The target is a transposase.

Target sequence: MPTATQDGLPGLHLPHRAGPTITDQFRAFDAGHPWVYRALEQLVAERLAAGAKRVGMKALFEALRWRHPHGVKGLNNNYTALYARRLIAEHSQWACAIETRRRRSP

Starting minibinder: QLPVPLSRAERRRMARGGRAAERLYRRLRRAGKGARLTNAEKAAVYDNLSFLNRAKARVGAREARAVAREEEKHLRVIMLVSQ

In silico complex, binder last:
């Protein structure tokens, strides 16, 4: 770069990237915590074996946080639907049991 | 559907995983209050539990009891580090 110290050089504008989407944040979190998905699988299996008919994703996240209070920094409740989708894709028999949202009846 | 027994390789994986879980358990017991699993150790324990759960759904009842015994070795590691 032949330029002197200048903070206003024309033509050096880089397009600002929008912040990461929730999907981008999820991918980064999951890549850094590959054990979390498997732990959620285990928690679902435990609750169904204990007789639960419905399993709430937010309750699973809370259970995971209680089991590993220092190991899940960055686990965002916005990831519930993304983890639920994967759980159901890999365990189709769980589709009716896994809950991802609150009731929205009028 | 008929049960599908564990292969020789799967039985070996189960046995190695169980021994690893037992070593983790003894280490954590010896370390005492505040002992923790590393992320790699958590990954290994939960990957093994995932494997054992899939195996249990597939095998006959007698073999499922053996799989459940190996499961317990891993679950007690998790119980030990839980609050």
């Amino acid at each position: 770069m032949p330029t002197a110290t200048q903070d206003g050089l024309p033509g050096l504008h880089l397009p600002h990237r929008a912040g990461p989407t929730i999907t981008d944040q999820f991918r980064a979190f999951d890549a850094g915590h590959p054990w979390v998905y498997r732990a959620l699988e285990q928690l679902v299996a435990e609750r169904l074996a204990a007789g639960a008919k419905r399993v709430g994703m937010k309750a699973l996240f809370e259970a995971l946080r209680w089991r590993h209070p220092h190991g899940v920094k960055g686990l965002n409740n916005n990831y519930t639907a993304l983890y639920a989708r994967r759980l159901i894709a890999e365990h189709s028999q769980w589709a009716c049991a896994i809950e991802t949202r609150r009731r929205r009846s009028p | 559907q008929l049960p599908v027994p564990l292969s020789r390789a799967e039985r070996r994986r189960m046995a190695r995983g169980g021994r690893a879980a037992e070593r983790l358990y003894r280490r954590l017991r010896r370390a005492g209050k505040g002992a923790r699993l590393t992320n790699a150790e958590k990954a290994a324990v939960y990957d093994n539990l995932s494997f054992l759960n899939r195996a249990k759904a597939r095998v006959g009842a007698r073999e499922a009891r053996a799989v459940a015994r190996e499961e317990e070795k891993h679950l007690r590691v998790i119980m030990l580090v839980s609050q």

None of these binders has been made or tested, so every structure and binding effect is a prediction.

The first mutant changes binder Asn39 to Gln and Asn53 to Val. Both lie in helix 2, where Asn39 rests against target Trp35 and Asn53 hydrogen-bonds to target Gln42. The resulting complex is likely far looser than with the parent, the best design so far. No reliable binding arrangement emerges. Valine cannot make the side-chain hydrogen bond and glutamine moves its amide farther out, so either could be responsible.

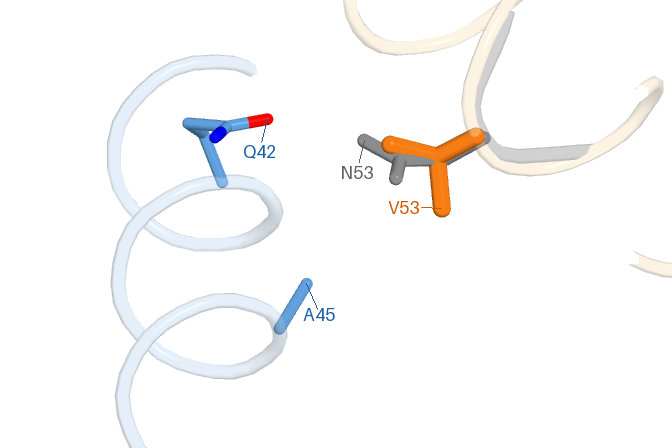
Asn53 to Val near target Gln42 and Ala45, with the old side chain gray, the new one orange and target residues blue. These views use one predicted model apiece and draw its polar contacts as dashes; the description keeps to bonds found in a majority of the models.

In helix 3, Leu75 to Val is paired with Ser82 to Ala. Leu75 grazes target Gln42 and Glu46, while Ser82 lies against target Arg67. Once these replacements are adopted, the binder is predicted to bind much more loosely. The model cannot place it with confidence. Both side chains shrink, which may withdraw support from this helix.

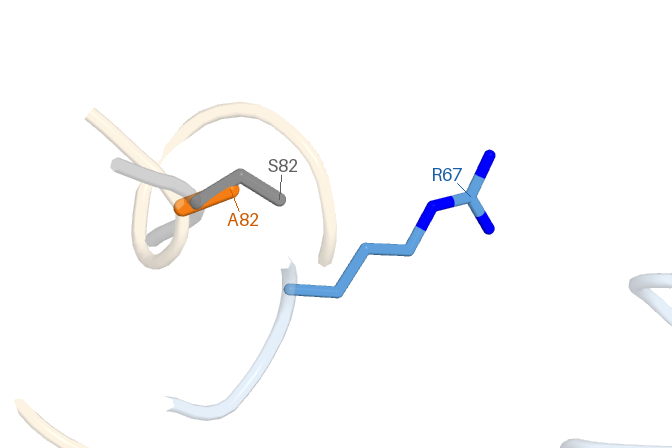
Ser82 to Ala beside target Arg67.

Next come Lys42 to Gln and Arg54 to Val, both in helix 2. Lys42 leans on target Trp35 and His68, and Arg54 sits near the like charge of target Arg38. Predicted engagement is sharply reduced relative to the parent. The docking is uncertain, and any relief of charge repulsion appears to be outweighed, perhaps because shorter side chains cover less of the target.

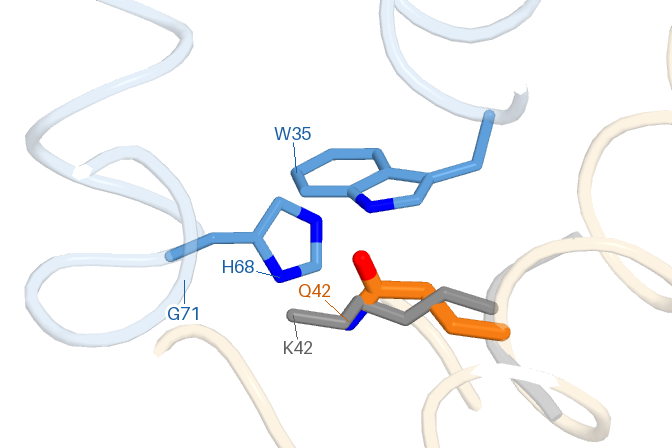
Lys42 to Gln near target Trp35 and His68.

Another helix 2 mutant carries Ala43 to Asn and Ala44 to Leu. Ala43 just brushes target Trp35, and Ala44 has no lasting target contact. The pair yields a binder expected to grip more firmly, and it becomes the parent. Asn43 settles against target Trp35 and hydrogen-bonds to its backbone, while binder Ser82 gains a bond to the backbone of target Arg67. An amide reaching where a methyl could not is a plausible explanation, although Leu44, still off the interface, may help indirectly.

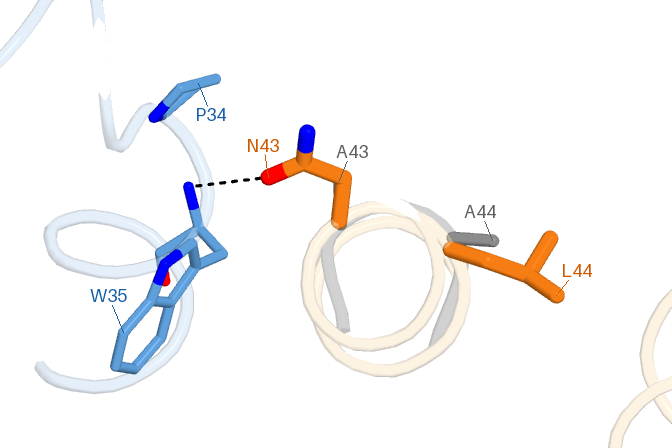
Ala43 to Asn and Ala44 to Leu, with target Pro34 and Trp35.

Lys42 to Leu is now combined with Glu72 to Arg. Lys42 contacts target Trp35 and His68, whereas Glu72, in helix 3, has no regular partner on the target. Modelled engagement wanes steeply. Leu42 keeps both contacts and Arg72 makes none, but binder Asp47 loses its salt bridge to target Arg38 and binder Leu49 leaves target Gln42. Losses so far from the replacements suggest that helix 2 has shifted.

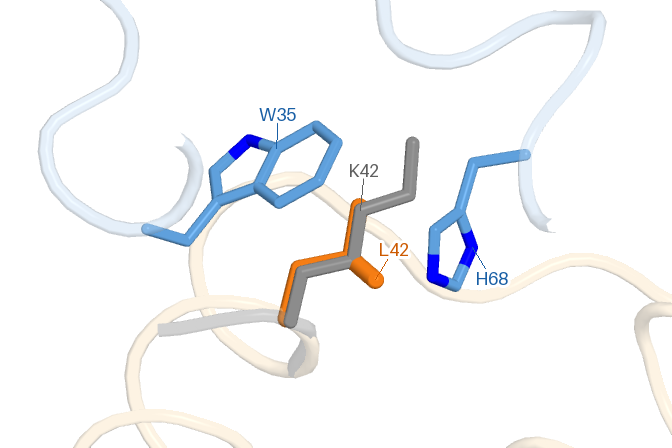
Lys42 to Leu beside target Trp35 and His68.

The next replacements are Asn39 to Lys and Asn53 to Leu. In this parent, Asn39 both touches and hydrogen-bonds to target Trp35, and Asn53 bonds to target Gln42. When you put these into the binder, predicted affinity falls heavily. No dependable complex is found. Lysine may be a poor substitute for the compact amide beside Trp35, but the two effects cannot be separated.

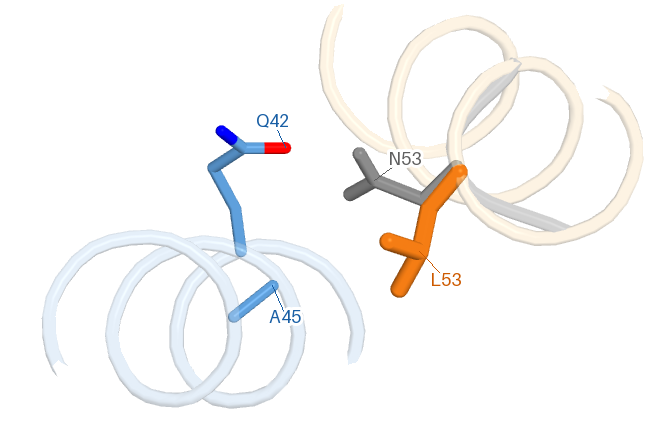
Asn53 to Leu near target Gln42 and Ala45.

Lys42 to Leu returns alongside Lys56 to Phe. Lys42 lies against target Trp35 and His68, while Lys56, farther along helix 2, makes no consistent target contact. This complex is likely much looser than the parent's. Leu42 retains its neighbors, Phe56 finds none on the target, and binder Asn39 gains a bond to the backbone of target Gly32. However, the links from binder Asp47 to target Arg38 and binder Ser50 to target Glu41 disappear, which may weaken the middle of the interface.

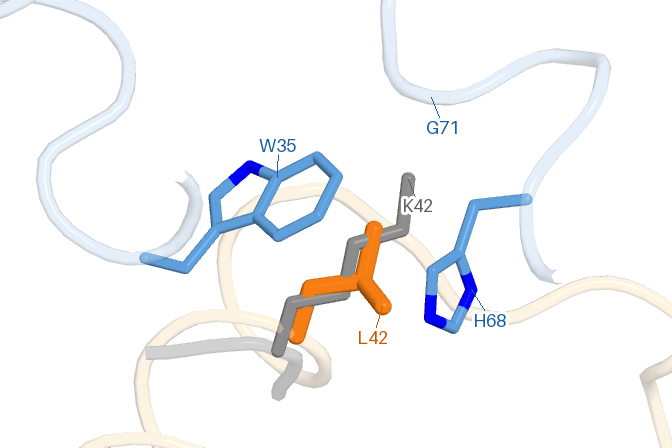
Lys42 to Leu with target Trp35, His68 and Gly71.

Lys42 to Leu is then paired with Asn53 to Leu, altering the contact with target Trp35 and His68 and the hydrogen bond to target Gln42. With both adopted, the binder is predicted to bind more tightly, and this mutant becomes the parent. Leu42 keeps its two ring contacts, while Leu53 nestles against target Glu41 and Ala45. Binder Ser50 gains a hydrogen bond to target Arg38, and binder Arg54 forms salt bridges with target Glu41 and Glu90. The nonpolar contact at 53 may seat the helix so that these charges meet. Both leucines appeared earlier in losing mutants, so a failed pair does not rule out either member.

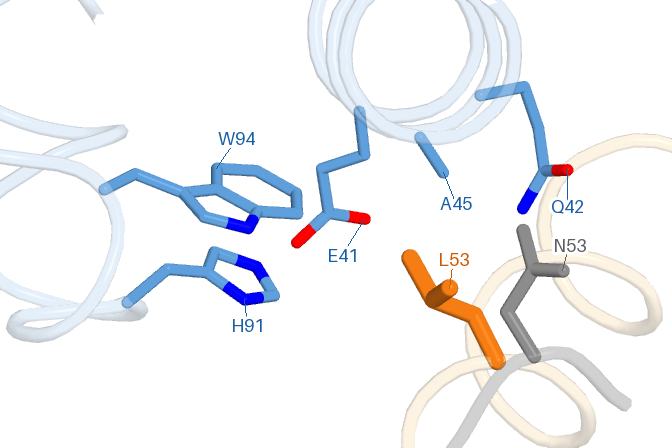
Asn53 to Leu among target Glu41, Gln42, Ala45, His91 and Trp94.

Now consider Arg36 to Ser and Leu49 to Asn. Arg36, in a loop, rests on target His70, and Leu49, in helix 2, lies against target Gln42 with a backbone hydrogen bond as well. The computed effect is a large drop in engagement. Ser36 no longer holds His70, Asn49 keeps a hydrogen bond to Gln42 without the packing, and binder Ile78 parts from target His68. A polar link seems unable to repay so much lost surface.

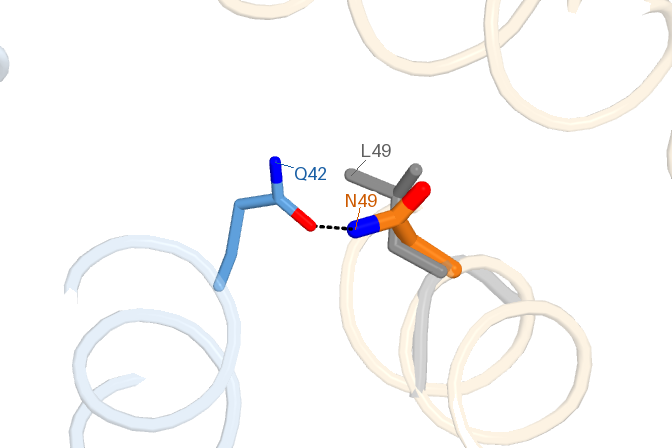
Leu49 to Asn beside target Gln42.

Arg36 to Asp comes with Gln83 to Glu. Arg36 contacts target His70, and Gln83, at the binder's tip, skims target Trp66. These yield a binder expected to grip far less firmly. Its position on the target is unresolved. Aspartate may be too short to cover His70, and the added negative charge could also contribute.

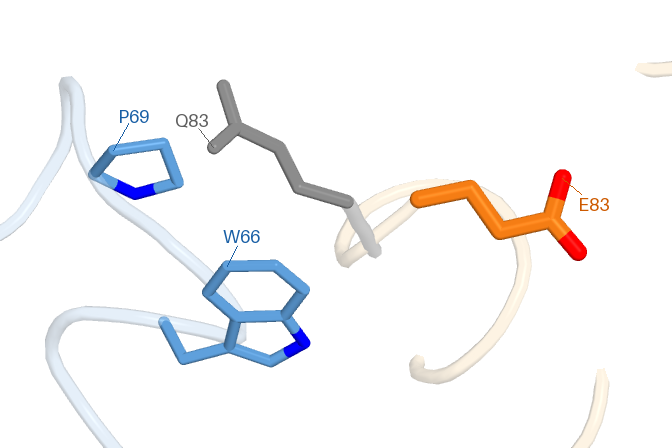
Gln83 to Glu near target Trp66 and Pro69.

The following mutant has Ala40 to Arg in helix 2 and Glu71 to Gln in helix 3. Neither original residue is in sustained contact with the target. Predicted engagement intensifies, and both replacements pass into the parent. The new side chains also stay off the interface, so contacts do not explain the gain.

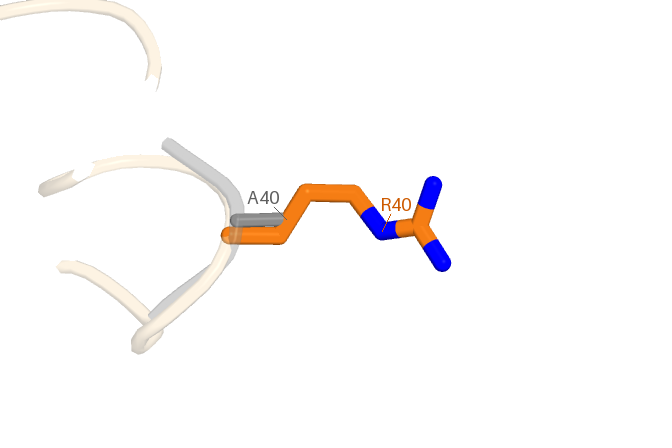
Ala40 to Arg, with no target residue close enough to be drawn.

Leu42 to Trp is tried with Tyr46 to Arg. Leu42 touches target Trp35 and His68, while Tyr46 fits among target Trp35, Arg38, Ala39 and His68, hydrogen-bonding to the histidine. When you introduce this pair, modelled affinity plunges. No convincing fit is found. Arginine would trade a well-surrounded ring for a positive charge beside target Arg38, and tryptophan may crowd the adjoining space.

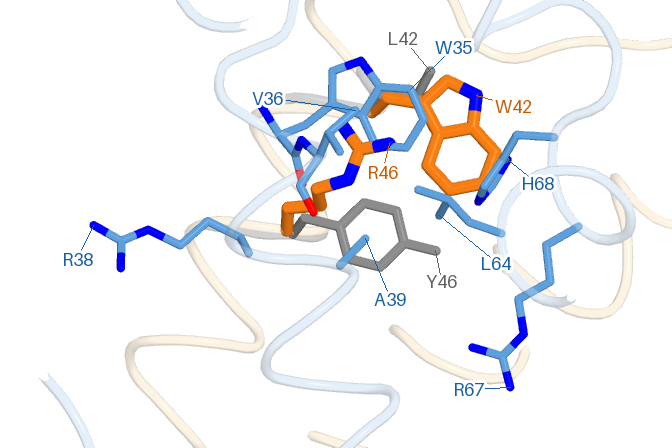
Tyr46 to Arg and Leu42 to Trp among target Trp35, Arg38, Ala39 and His68.

Arg54 to Tyr accompanies Ile78 to Met. Arg54 bridges to target Glu41 and Glu90 despite nearby target Arg38, and Ile78, in helix 3, presses on target His68. The complex is likely far looser than with the parent. Its geometry cannot be assigned reliably. Neutral tyrosine cannot form those salt bridges, and flexible methionine may support His68 less well.

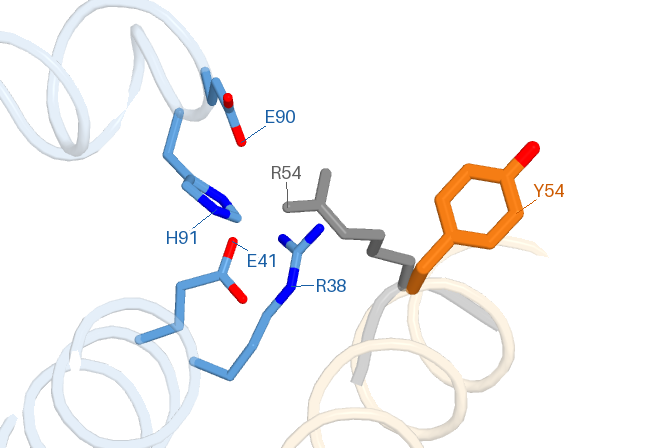
Arg54 to Tyr near target Arg38, Glu41 and Glu90.

Next are Arg36 to Tyr and Asp47 to Asn. Arg36 now hydrogen-bonds to target His70 as well as resting on it, and Asp47 pairs with target Arg38. With these in place, the binder is predicted to bind about as before, and the parent is kept. Tyr36 still covers His70, Asn47 scarcely reaches Arg38, and binder Ile78 gains contact with target Arg67. Either the lost polar links matter little here or the new packing offsets them.

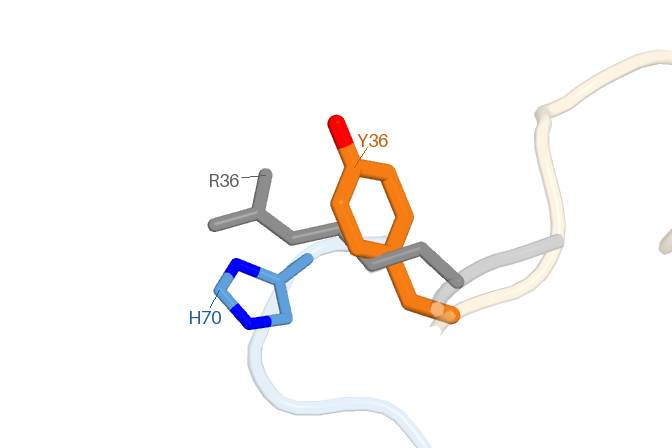
Arg36 to Tyr beside target His70.

Leu53 to Phe is combined with Leu75 to Tyr. Leu53 sits against target Glu41 and Ala45, and Leu75 now leans on target Gln42. Computed engagement is greatly reduced. Phe53 keeps Ala45 but exchanges Glu41 for target Trp94, Tyr75 hydrogen-bonds to Gln42, and binder Asp47 loses its bridge to target Arg38. Since that bridge was just given up without net cost, poor accommodation of the larger rings may be the better explanation.

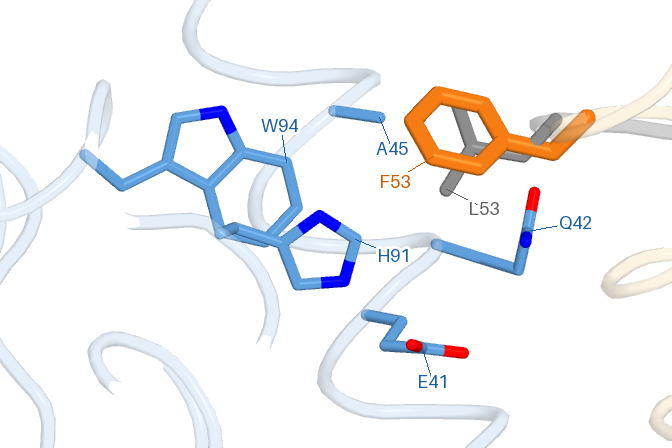
Leu53 to Phe among target Glu41, Ala45 and Trp94.

Another mutant takes Leu53 to Lys and Ile78 to Asn. Leu53 covers target Glu41 and Ala45, and Ile78 meets target His68. This yields a binder expected to grip much less firmly. The model settles on no trustworthy arrangement. Both sites probably prefer branched nonpolar side chains, even though lysine could in principle pair with Glu41.

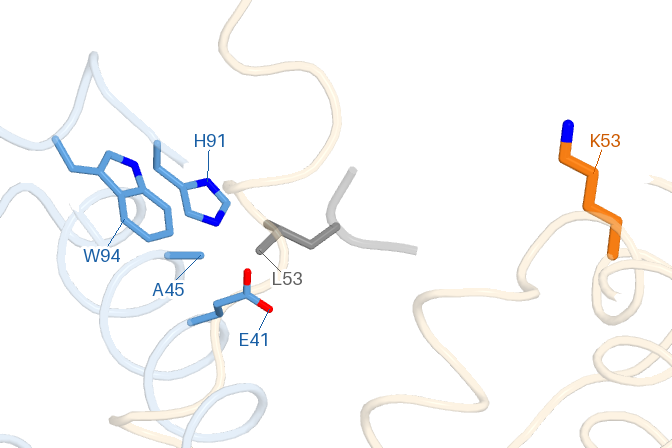
Leu53 to Lys near target Glu41 and Ala45.

Arg36 to Leu is paired with Leu53 to Asn, the starting residue there. Arg36 touches and bonds to target His70, while Leu53 contacts target Glu41 and Ala45. Predicted engagement wanes. Leu36 keeps only the packing on His70, Asn53 recovers its bond to target Gln42, and binder Tyr46 gains contact with that glutamine. Binder Arg54, however, loses both salt bridges. They arrived with Leu53 and leave with it, suggesting that the leucine helps position Arg54, though it was never changed alone.

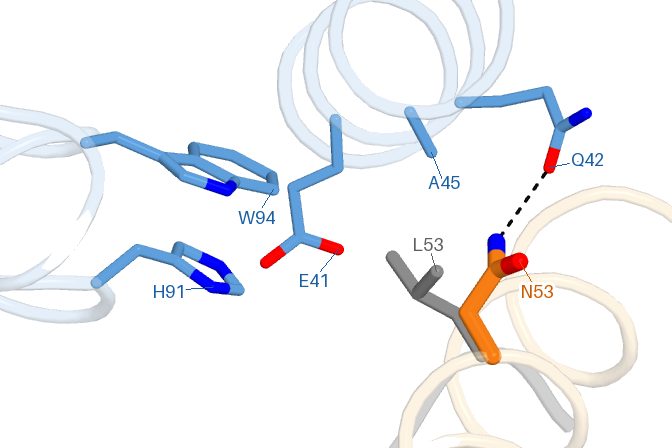
Leu53 to Asn among target Glu41, Gln42 and Ala45.

The best design is therefore the mutant that introduced Ala40 to Arg and Glu71 to Gln, which also carries Lys42 to Leu, Ala43 to Asn, Ala44 to Leu and Asn53 to Leu. It is predicted to bind far better than the start, with a confidently modelled interface.

Final sequence: QLPVPLSRAERRRMARGGRAAERLYRRLRRAGKGARLTNRELNLVYDNLSFLLRAKARVGAREARAVAREQEKHLRVIMLVSQ

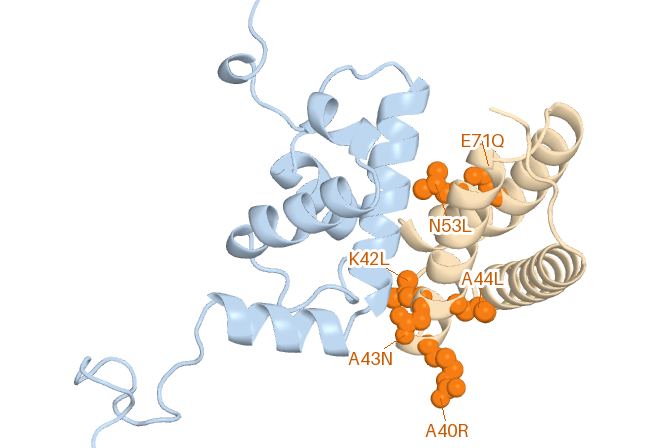
The final complex, with the target pale blue, the binder pale orange and side chains that differ from the start as orange spheres.

For this target, the predictions favor an interface carried mainly by binder helix 2. Around target Trp35 and His68, they favor tyrosine at binder position 46, leucine at 42 and short amides at 39 and 43 that can reach the target backbone. Farther along, they favor leucine at 49 against target Gln42, serine at 50 bonding to target Arg38 and Glu41, leucine at 53 over target Ala45, and arginine at 54 facing target Glu41 and Glu90. Binder Asp47 pairs with target Arg38 but appears negotiable. At the edges, binder position 36 seems to need enough bulk to cover target His70, while binder Leu75, Ile78 and Ser82 provide support from helix 3.

The predictions argue against short side chains at binder position 36, large rings at 42, 53 or 75, polar replacements at 49, 53 or 78, and giving up binder Asn39, Tyr46 or Arg54. Every replacement was tried in a pair, so these preferences remain inferences, and even positions away from the target can shift the predicted outcome.